Mutating a two-helix minibinder against adenosylmethionine decarboxylase

The starting design is a 68-residue minibinder whose two helices lie against adenosylmethionine decarboxylase from Gammaproteobacteria. All structures and binding outcomes here are computed predictions, not measurements.

Target sequence: MVNDIATLMAYTESMAEGDRKLVSSLGKQVTLWCFDCDKDRIDDANLLSTKMMDYIDNTNLSVREKCISKYEPQGITIALILEESHLMVNTWPEHRVLQIEVFACTDINQKELESIATKTFGAKRVYVYKYE

Starting design: DDDDDDDDDDLLRRRIRDTREFYRRVIEVLERLKRNASGGGKAKIQRLIEVIKAQAVRQTRLIIIFAS

Backbone model:
Amino acid sequence: MVNDIATLMAYTESMAEGDRKLVSSLGKQVTLWCFDCDKDRIDDANLLSTKMMDYIDNTNLSVREKCISKYEPQGITIALILEESHLMVNTWPEHRVLQIEVFACTDINQKELESIATKTFGAKRVYVYKYE
Amino acid sequence: DDDDDDDDDDLLRRRIRDTREFYRRVIEVLERLKRNASGGGKAKIQRLIEVIKAQAVRQTRLIIIFAS
Repeated sequence: MVNDIATLMAYTESMAEGDRKLVSSLGKQVTLWCFDCDKDRIDDANLLSTKMMDYIDNTNLSVREKCISKYEPQGITIALILEESHLMVNTWPEHRVLQIEVFACTDINQKELESIATKTFGAKRVYVYKYE
Repeated sequence: DDDDDDDDDDLLRRRIRDTREFYRRVIEVLERLKRNASGGGKAKIQRLIEVIKAQAVRQTRLIIIFAS
């Protein structure tokens, strides 16, 4: 099982330099890697959606569209599309992993996301990776 | 090795296909929003489309890493 932040960061670093520069030039990105999460809670699309919508509601941003996929046998992807930003959630309940990515042109309140990951989704370890 | 491996490969292939389809849907939503936006808004939405395309590639590779 992949539960090593260094392995995940090595994948991130393997991105082609041109693609990395393009992503960095487009805005700020924060990725949270959350480990040892509650398996059932990170496979609960309504709970995920509600908590991410609450997070956005505490900002000056508005959700324009929401896209959700549930996978067999488990796992969820959610995209919240904002005006100039988006929030992406991916879960792997079989590995107890929750990934939250926020791309925005403005500052990102990552501490609130860390709190949601620990309090609601039971994450025991949360790592934050900033992309510029 | 002639046993359960085929079932695991099917699940991996389905997860990759479904993830690609999900990102395609997100891009379609963004294209619709872009058509309805005015000048500055079109450029900002185009920026999001480019980020989403890059994320789709990254997420597909992460699925493979998690399966290994």

The binder's first helix crosses the target's strands, with Phe22 and Val26 on a patch that includes target Cys67, Ala79 and Ile81. The second runs from target Glu84, past His86 and Glu101, to a hydrophobic pocket around Trp33 and Trp92. Each candidate is compared with the parent, the best design so far.

1. V51L and R61F. Binder Val51 rests on target Phe103, while Arg61 only grazes target Tyr11. The candidate comes out about level in the prediction. Leu51 adds target Asp19, Leu26 and His86, and Phe61 packs against Tyr11, but the extra contact brings no evident benefit. The parent stays.

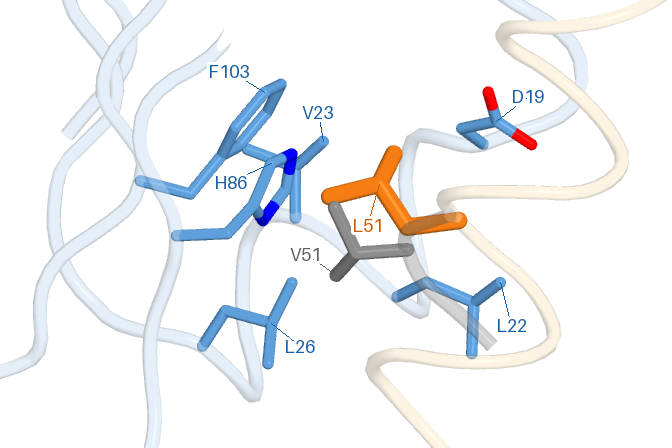
V51L near target Leu26, His86 and Phe103, with the old side chain gray, the new one orange and target residues blue. The close-ups each come from a single predicted structure, whose polar contacts are dashed; some don't hold up in repeat predictions, and the text doesn't count them.

2. R58N and Q59L. Binder Arg58 forms a salt bridge with target Glu101, and Gln59 hydrogen-bonds to target Gln99. In the prediction, this pair comes out behind. Asn58 merely brushes target Tyr11, and Leu59 lies against Asn90 and Trp92. The new packing probably fails to repay two lost polar links.

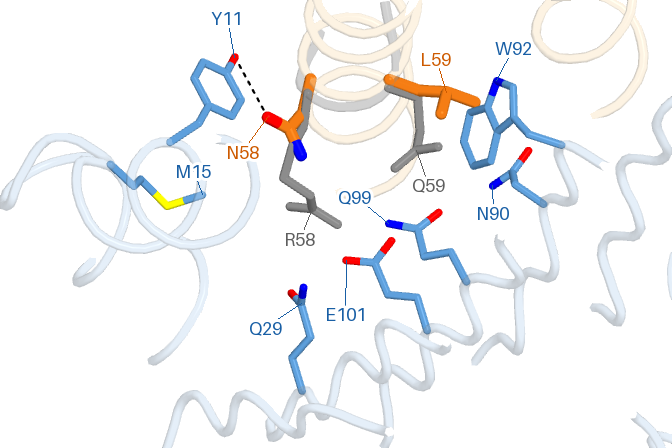
R58N and Q59L with target Tyr11, Asn90, Trp92, Gln99 and Glu101.

3. L30I. Binder Leu30 sits against target Ile81. The mutation comes out ahead in the prediction and is carried forward. Ile30 touches the same residue, and binder Val29 actually loses its contact with it. The branched side chain may fit better, but the contacts do not explain the gain.

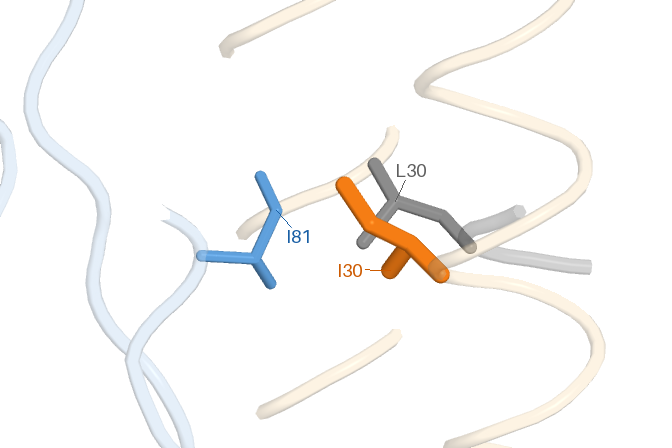
L30I beside target Ile81.

4. L33W and V51L. Binder Leu33 leans on target Arg64, and Val51 on target Leu26 and Phe103. The prediction puts the candidate far behind. Trp33 reaches target Ile81 as well as Arg64, and Leu51 meets Val23, His86 and Phe103. Meanwhile binder Leu48 comes off target Ser85 and Phe103, and Ile52 off His86, despite new polar contacts elsewhere. V51L was part of a neutral pair earlier, so the bulky tryptophan is the likelier cause, though it is not tested alone.

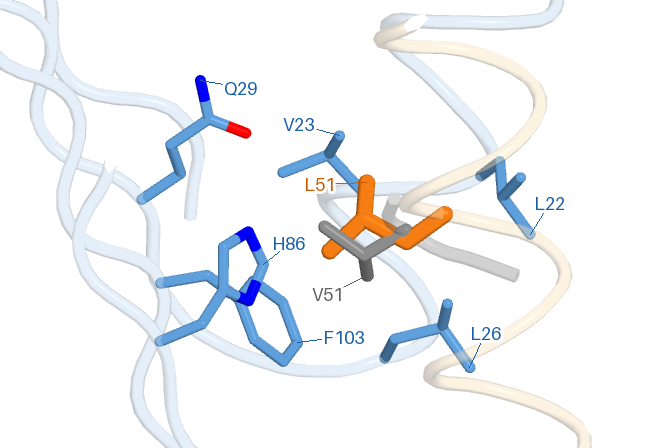
V51L with target Val23, Leu26, His86 and Phe103.

5. R32T and Q59Y. In this parent, binder Arg32 is only just in touch with target Glu65, and Gln59 bonds to target Gln99. The pair comes out far behind in the prediction, with no reliable placement on the target. Tyrosine may be too large for the site, but the two mutations cannot be separated.

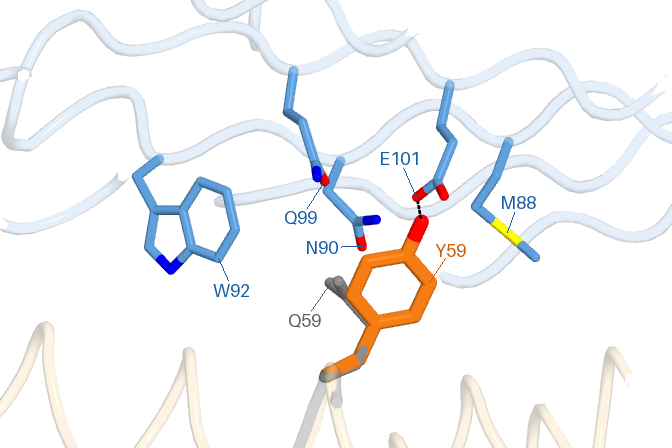
Q59Y with target Asn90, Trp92 and Gln99.

6. L48K. Binder Leu48 covers target Glu84, Ser85, His86 and Phe103. Lysine comes out behind in the prediction. It hydrogen-bonds to the backbone of target Leu82, Glu83 and Ser85 but gives up His86 and Phe103, and binder Leu33 leaves target Arg64. Satisfying the loop backbone apparently does not offset those losses and the cost of partly burying a charge.

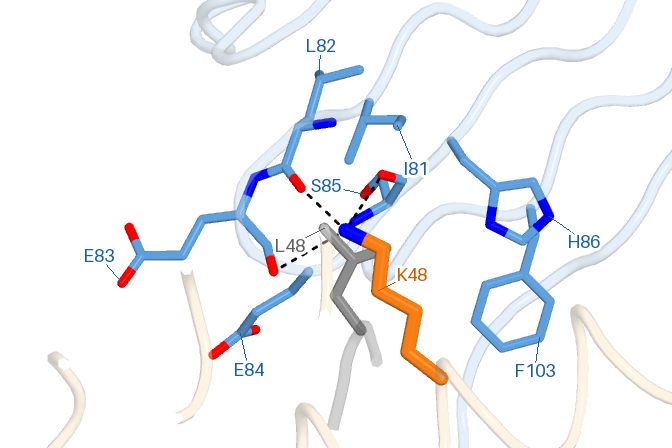
L48K with target residues Leu82 through His86 and Phe103.

7. F22I. The ring of binder Phe22 spans target Cys67, Ile68, Ser69, Thr77, Ile78 and Ala79. This candidate falls behind in the prediction. Ile22 retains only Thr77, and the binder shifts, pulling its Val26 off target Cys67, Ile30 off Ile81 and Lys44 off Glu84. A broad, flat ring seems to seat the helix on these strands in a way the smaller side chain cannot.

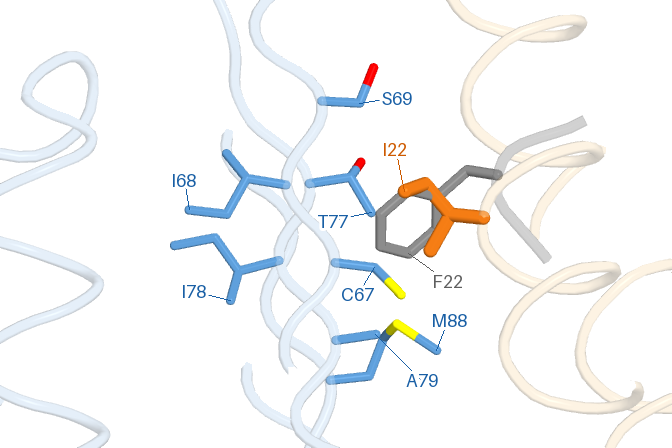
F22I with target Cys67, Ser69, Thr77 and Ala79.

8. R61K and A67V. Neither binder Arg61 nor Ala67 has a lasting contact with the target. Together the mutations come out behind in the prediction. Lys61 rests on target Met15, and Val67 skims Met1 and His95. These small additions offer no clear reason for the decline.

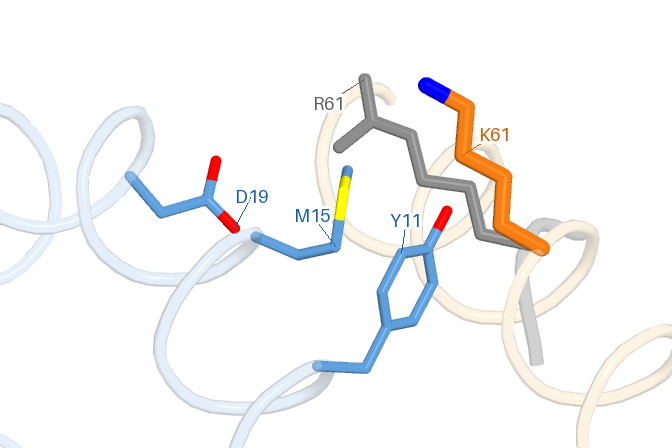
R61K near target Tyr11, Met15 and Asp19.

9. R15I. Binder Arg15 lies along target Tyr71 and hydrogen-bonds to the backbone of Thr91. The single mutation leaves the candidate far behind in the prediction, and its position on the target becomes uncertain. Isoleucine has neither arginine's reach nor its hydrogen-bond donors, which suggests that this link anchors the first helix.

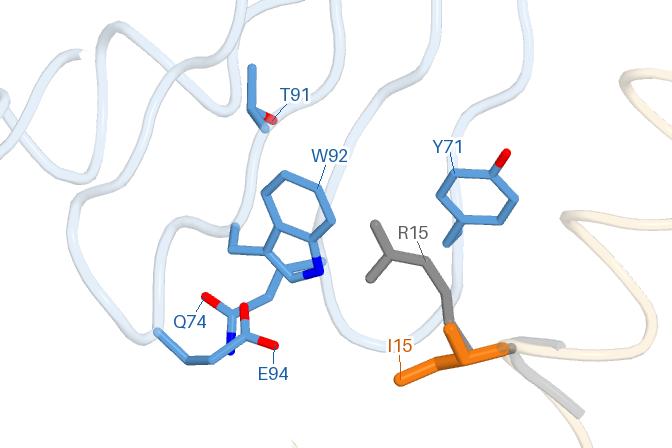
R15I, laid onto the parent's pose, with target Tyr71, Thr91 and Glu94.

10. V29W and R32N. Binder Val29 packs against target Glu65, which Arg32 touches lightly. The result is far behind in the prediction, without a trustworthy binding arrangement. Tryptophan could crowd the target's strand, and asparagine removes a positive charge near the glutamate; either might contribute.

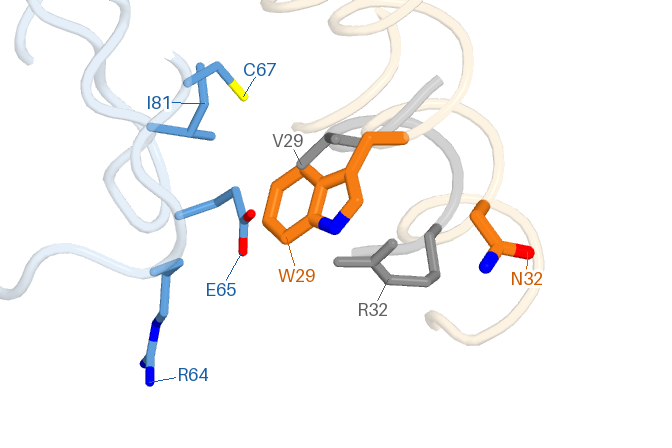
V29W and R32N with target Arg64, Glu65, Cys67 and Ile81.

11. R58P. Binder Arg58, within the second helix, pairs with target Glu101. Proline comes out far behind in the prediction. It contacts target Met15, but the salt bridge is gone, and binder Leu48 and Leu33 lose target Phe103 and Arg64, respectively. Proline also lacks the backbone hydrogen that a helix relies on, so distortion probably compounds the loss of charge.

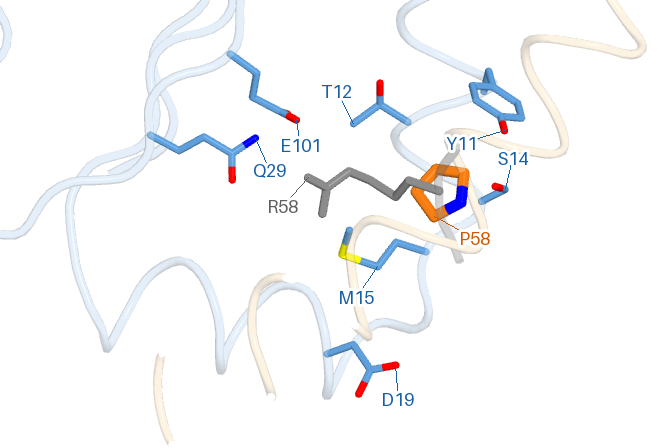
R58P with target Tyr11, Met15 and Glu101.

12. D18A and F66Y. Binder Asp18 rests on target Tyr71. Phe66 sits among target Val2, Leu8, Trp33, Trp92, His95 and Val97, and its backbone bonds to His95. The prediction places this pair far behind and yields no dependable pose. A hydroxyl may be unwelcome in that largely hydrophobic pocket, although trimming Asp18 could matter too.

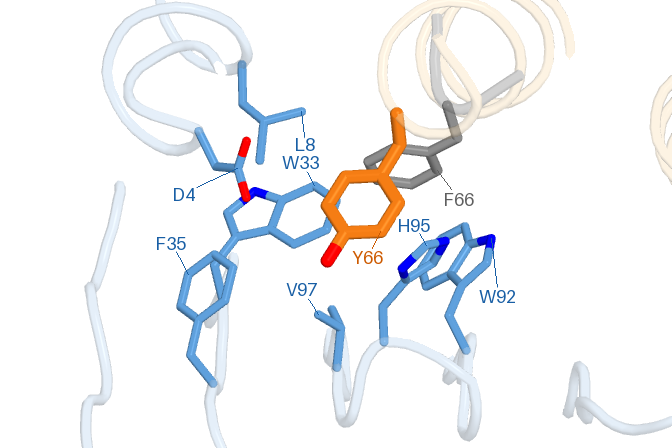
F66Y with target Leu8, Trp33, Trp92, His95 and Val97.

13. R15F and I52L. Binder Arg15 engages target Tyr71 and the Thr91 backbone, while Ile52 packs against target His86. This candidate comes out far behind in the prediction, with its placement unresolved. Phenylalanine, like isoleucine, cannot supply the hydrogen bond from position 15. That is a plausible cause, with the share of I52L unknown.

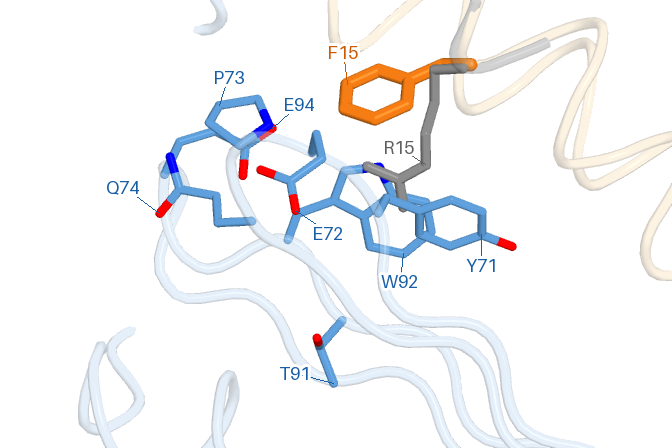
R15F, laid onto the parent's pose, with target Tyr71, Thr91 and Trp92.

14. G41S. Binder Gly41, at the start of the second helix, scarcely reaches target Glu84. Serine comes out ahead in the prediction, and this candidate becomes the parent. Ser41 hydrogen-bonds to Glu84. Elsewhere, binder Arg15 gains a salt bridge with target Glu94, and Val26 and Val29 settle onto target Ile81. A small donor beside the acidic loop probably helps steady the whole binder.

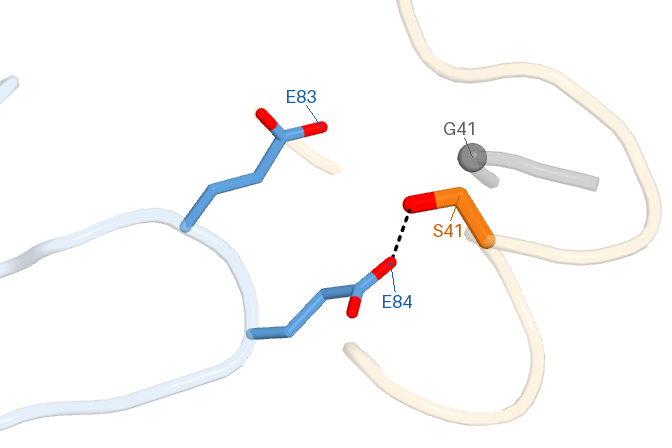
G41S with target Glu83 and Glu84.

15. R15V and R58N. Binder Arg15 now contacts target Tyr71, Trp92, Glu94 and the Thr91 backbone, and Arg58 pairs with target Glu101. Replacing both sends the candidate far behind in the prediction, with no convincing pose. Neither new side chain can form a salt bridge. The result fits the earlier losses at both positions without showing how much each costs.

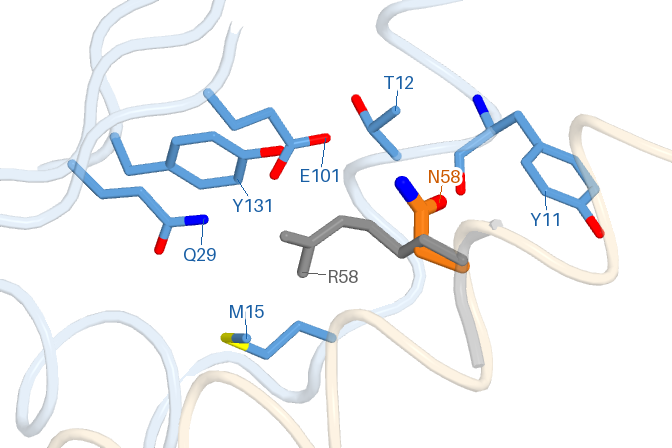
R58N, laid onto the parent's pose, with target Tyr11, Met15 and Glu101.

16. Y23R and A37G. Binder Tyr23 lies on target Met88, and Ala37, in the connecting loop, grazes target Glu83. The pair comes out far behind in the prediction. Arg23 keeps Met88 and forms a salt bridge with target Glu101, while binder Arg58 loses its own. Gly37 makes no stable contact, binder Ile45 leaves target Glu83, and Ser41 now bonds to Glu84 through backbone instead. Competition between the arginines and a looser loop are both possible reasons.

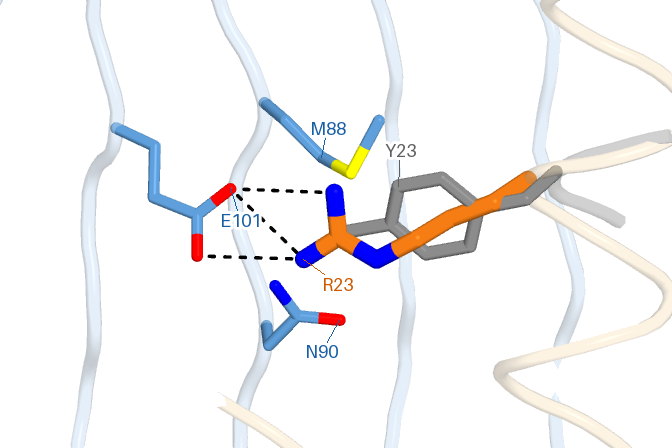
Y23R with target Met88, Asn90 and Glu101.

17. Q55E and Q59H. Binder Gln55 hydrogen-bonds to target His86 and Glu101, and Gln59 to target Gln99. The prediction has this candidate coming out ahead, so both mutations are kept. His59 packs against target Thr77, Asn90 and Trp92 and hydrogen-bonds to Asn90. Glu55 keeps the His86 bond but brings a like charge close to Glu101. Histidine may suit the site by combining a compact ring with hydrogen bonding, unlike the leucine and tyrosine tried earlier, but neither mutation can be credited alone.

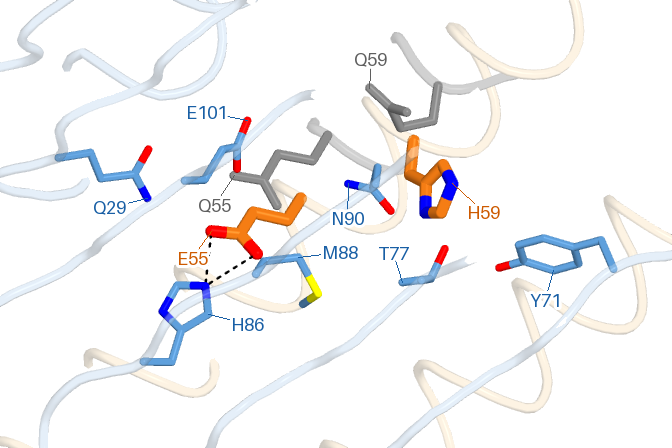
Q55E and Q59H with target Thr77, His86, Asn90 and Glu101.

18. L48N and I52V. Binder Leu48 packs against target Ser85, His86 and Phe103, and Ile52 against His86. This pair comes out ahead in the prediction and is adopted. Asn48 hydrogen-bonds to His86 and the backbone of Glu83 and Ser85, while touching Glu84 and Phe103. Val52 stays on His86, and binder Val26 gains target Ala79 and Ile81. Unlike lysine, the short, neutral amide satisfies the loop without abandoning His86 or Phe103. That may explain the gain, though the smaller valine could also let the helices settle.

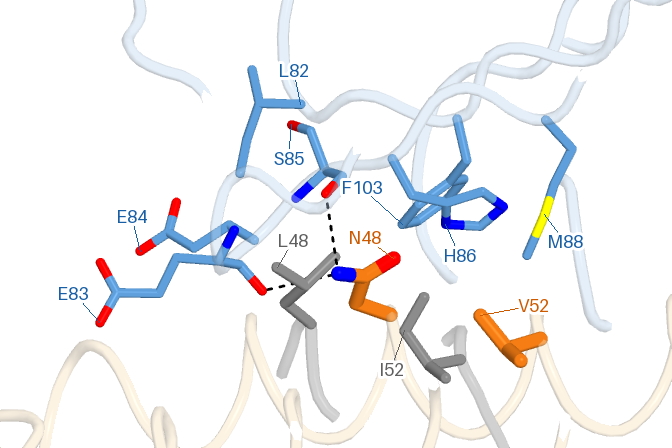
L48N and I52V with target Glu83, Ser85, His86 and Phe103.

The best design overall carries L30I, G41S, L48N, I52V, Q55E and Q59H. It comes out far ahead of the starting design in the prediction, with a confidently modelled interface.

Final design: DDDDDDDDDDLLRRRIRDTREFYRRVIEVIERLKRNASGGSKAKIQRNIEVVKAEAVRHTRLIIIFAS

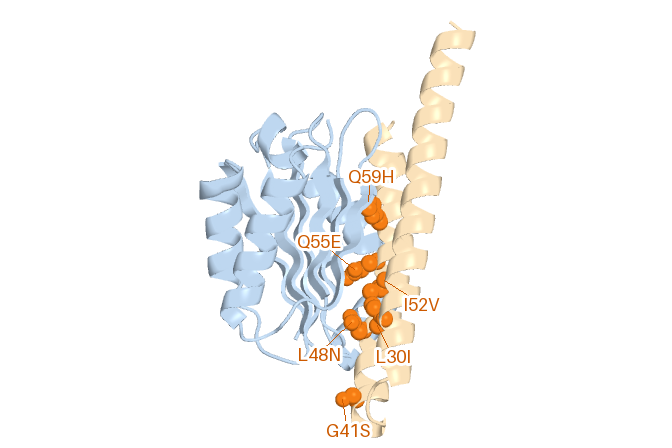
The final complex, with the target pale blue, the binder pale orange and the side chains that differ from the start as orange spheres.

On the binder's first helix, the predictions favor arginine at position 15, reaching target Tyr71, Glu94 and the Thr91 backbone, and a broad aromatic ring at 22, lying across the strands around target Cys67 and Ala79. The best design surrounds target Ile81 with modest aliphatic side chains at 26, 29 and 30, and isoleucine is preferred to leucine at 30.

On the second helix, they favor a small hydrogen-bond donor at 41 for target Glu84 and arginine at 58 for target Glu101. Asn48 with Val52 suits the loop leading to target His86, and Glu55 with His59 suits the surface from His86 to Trp92, each supported only as a pair. Binder Phe66 remains in the pocket formed around target Trp33 and Trp92.

The predictions argue against hydrophobic replacements for binder Arg15, a smaller side chain at 22, lysine at 48 and proline at 58. On weaker evidence from paired mutations, they also disfavor tryptophan at 29 or 33, tyrosine at 59 or 66, and an arginine at 23 that competes for target Glu101.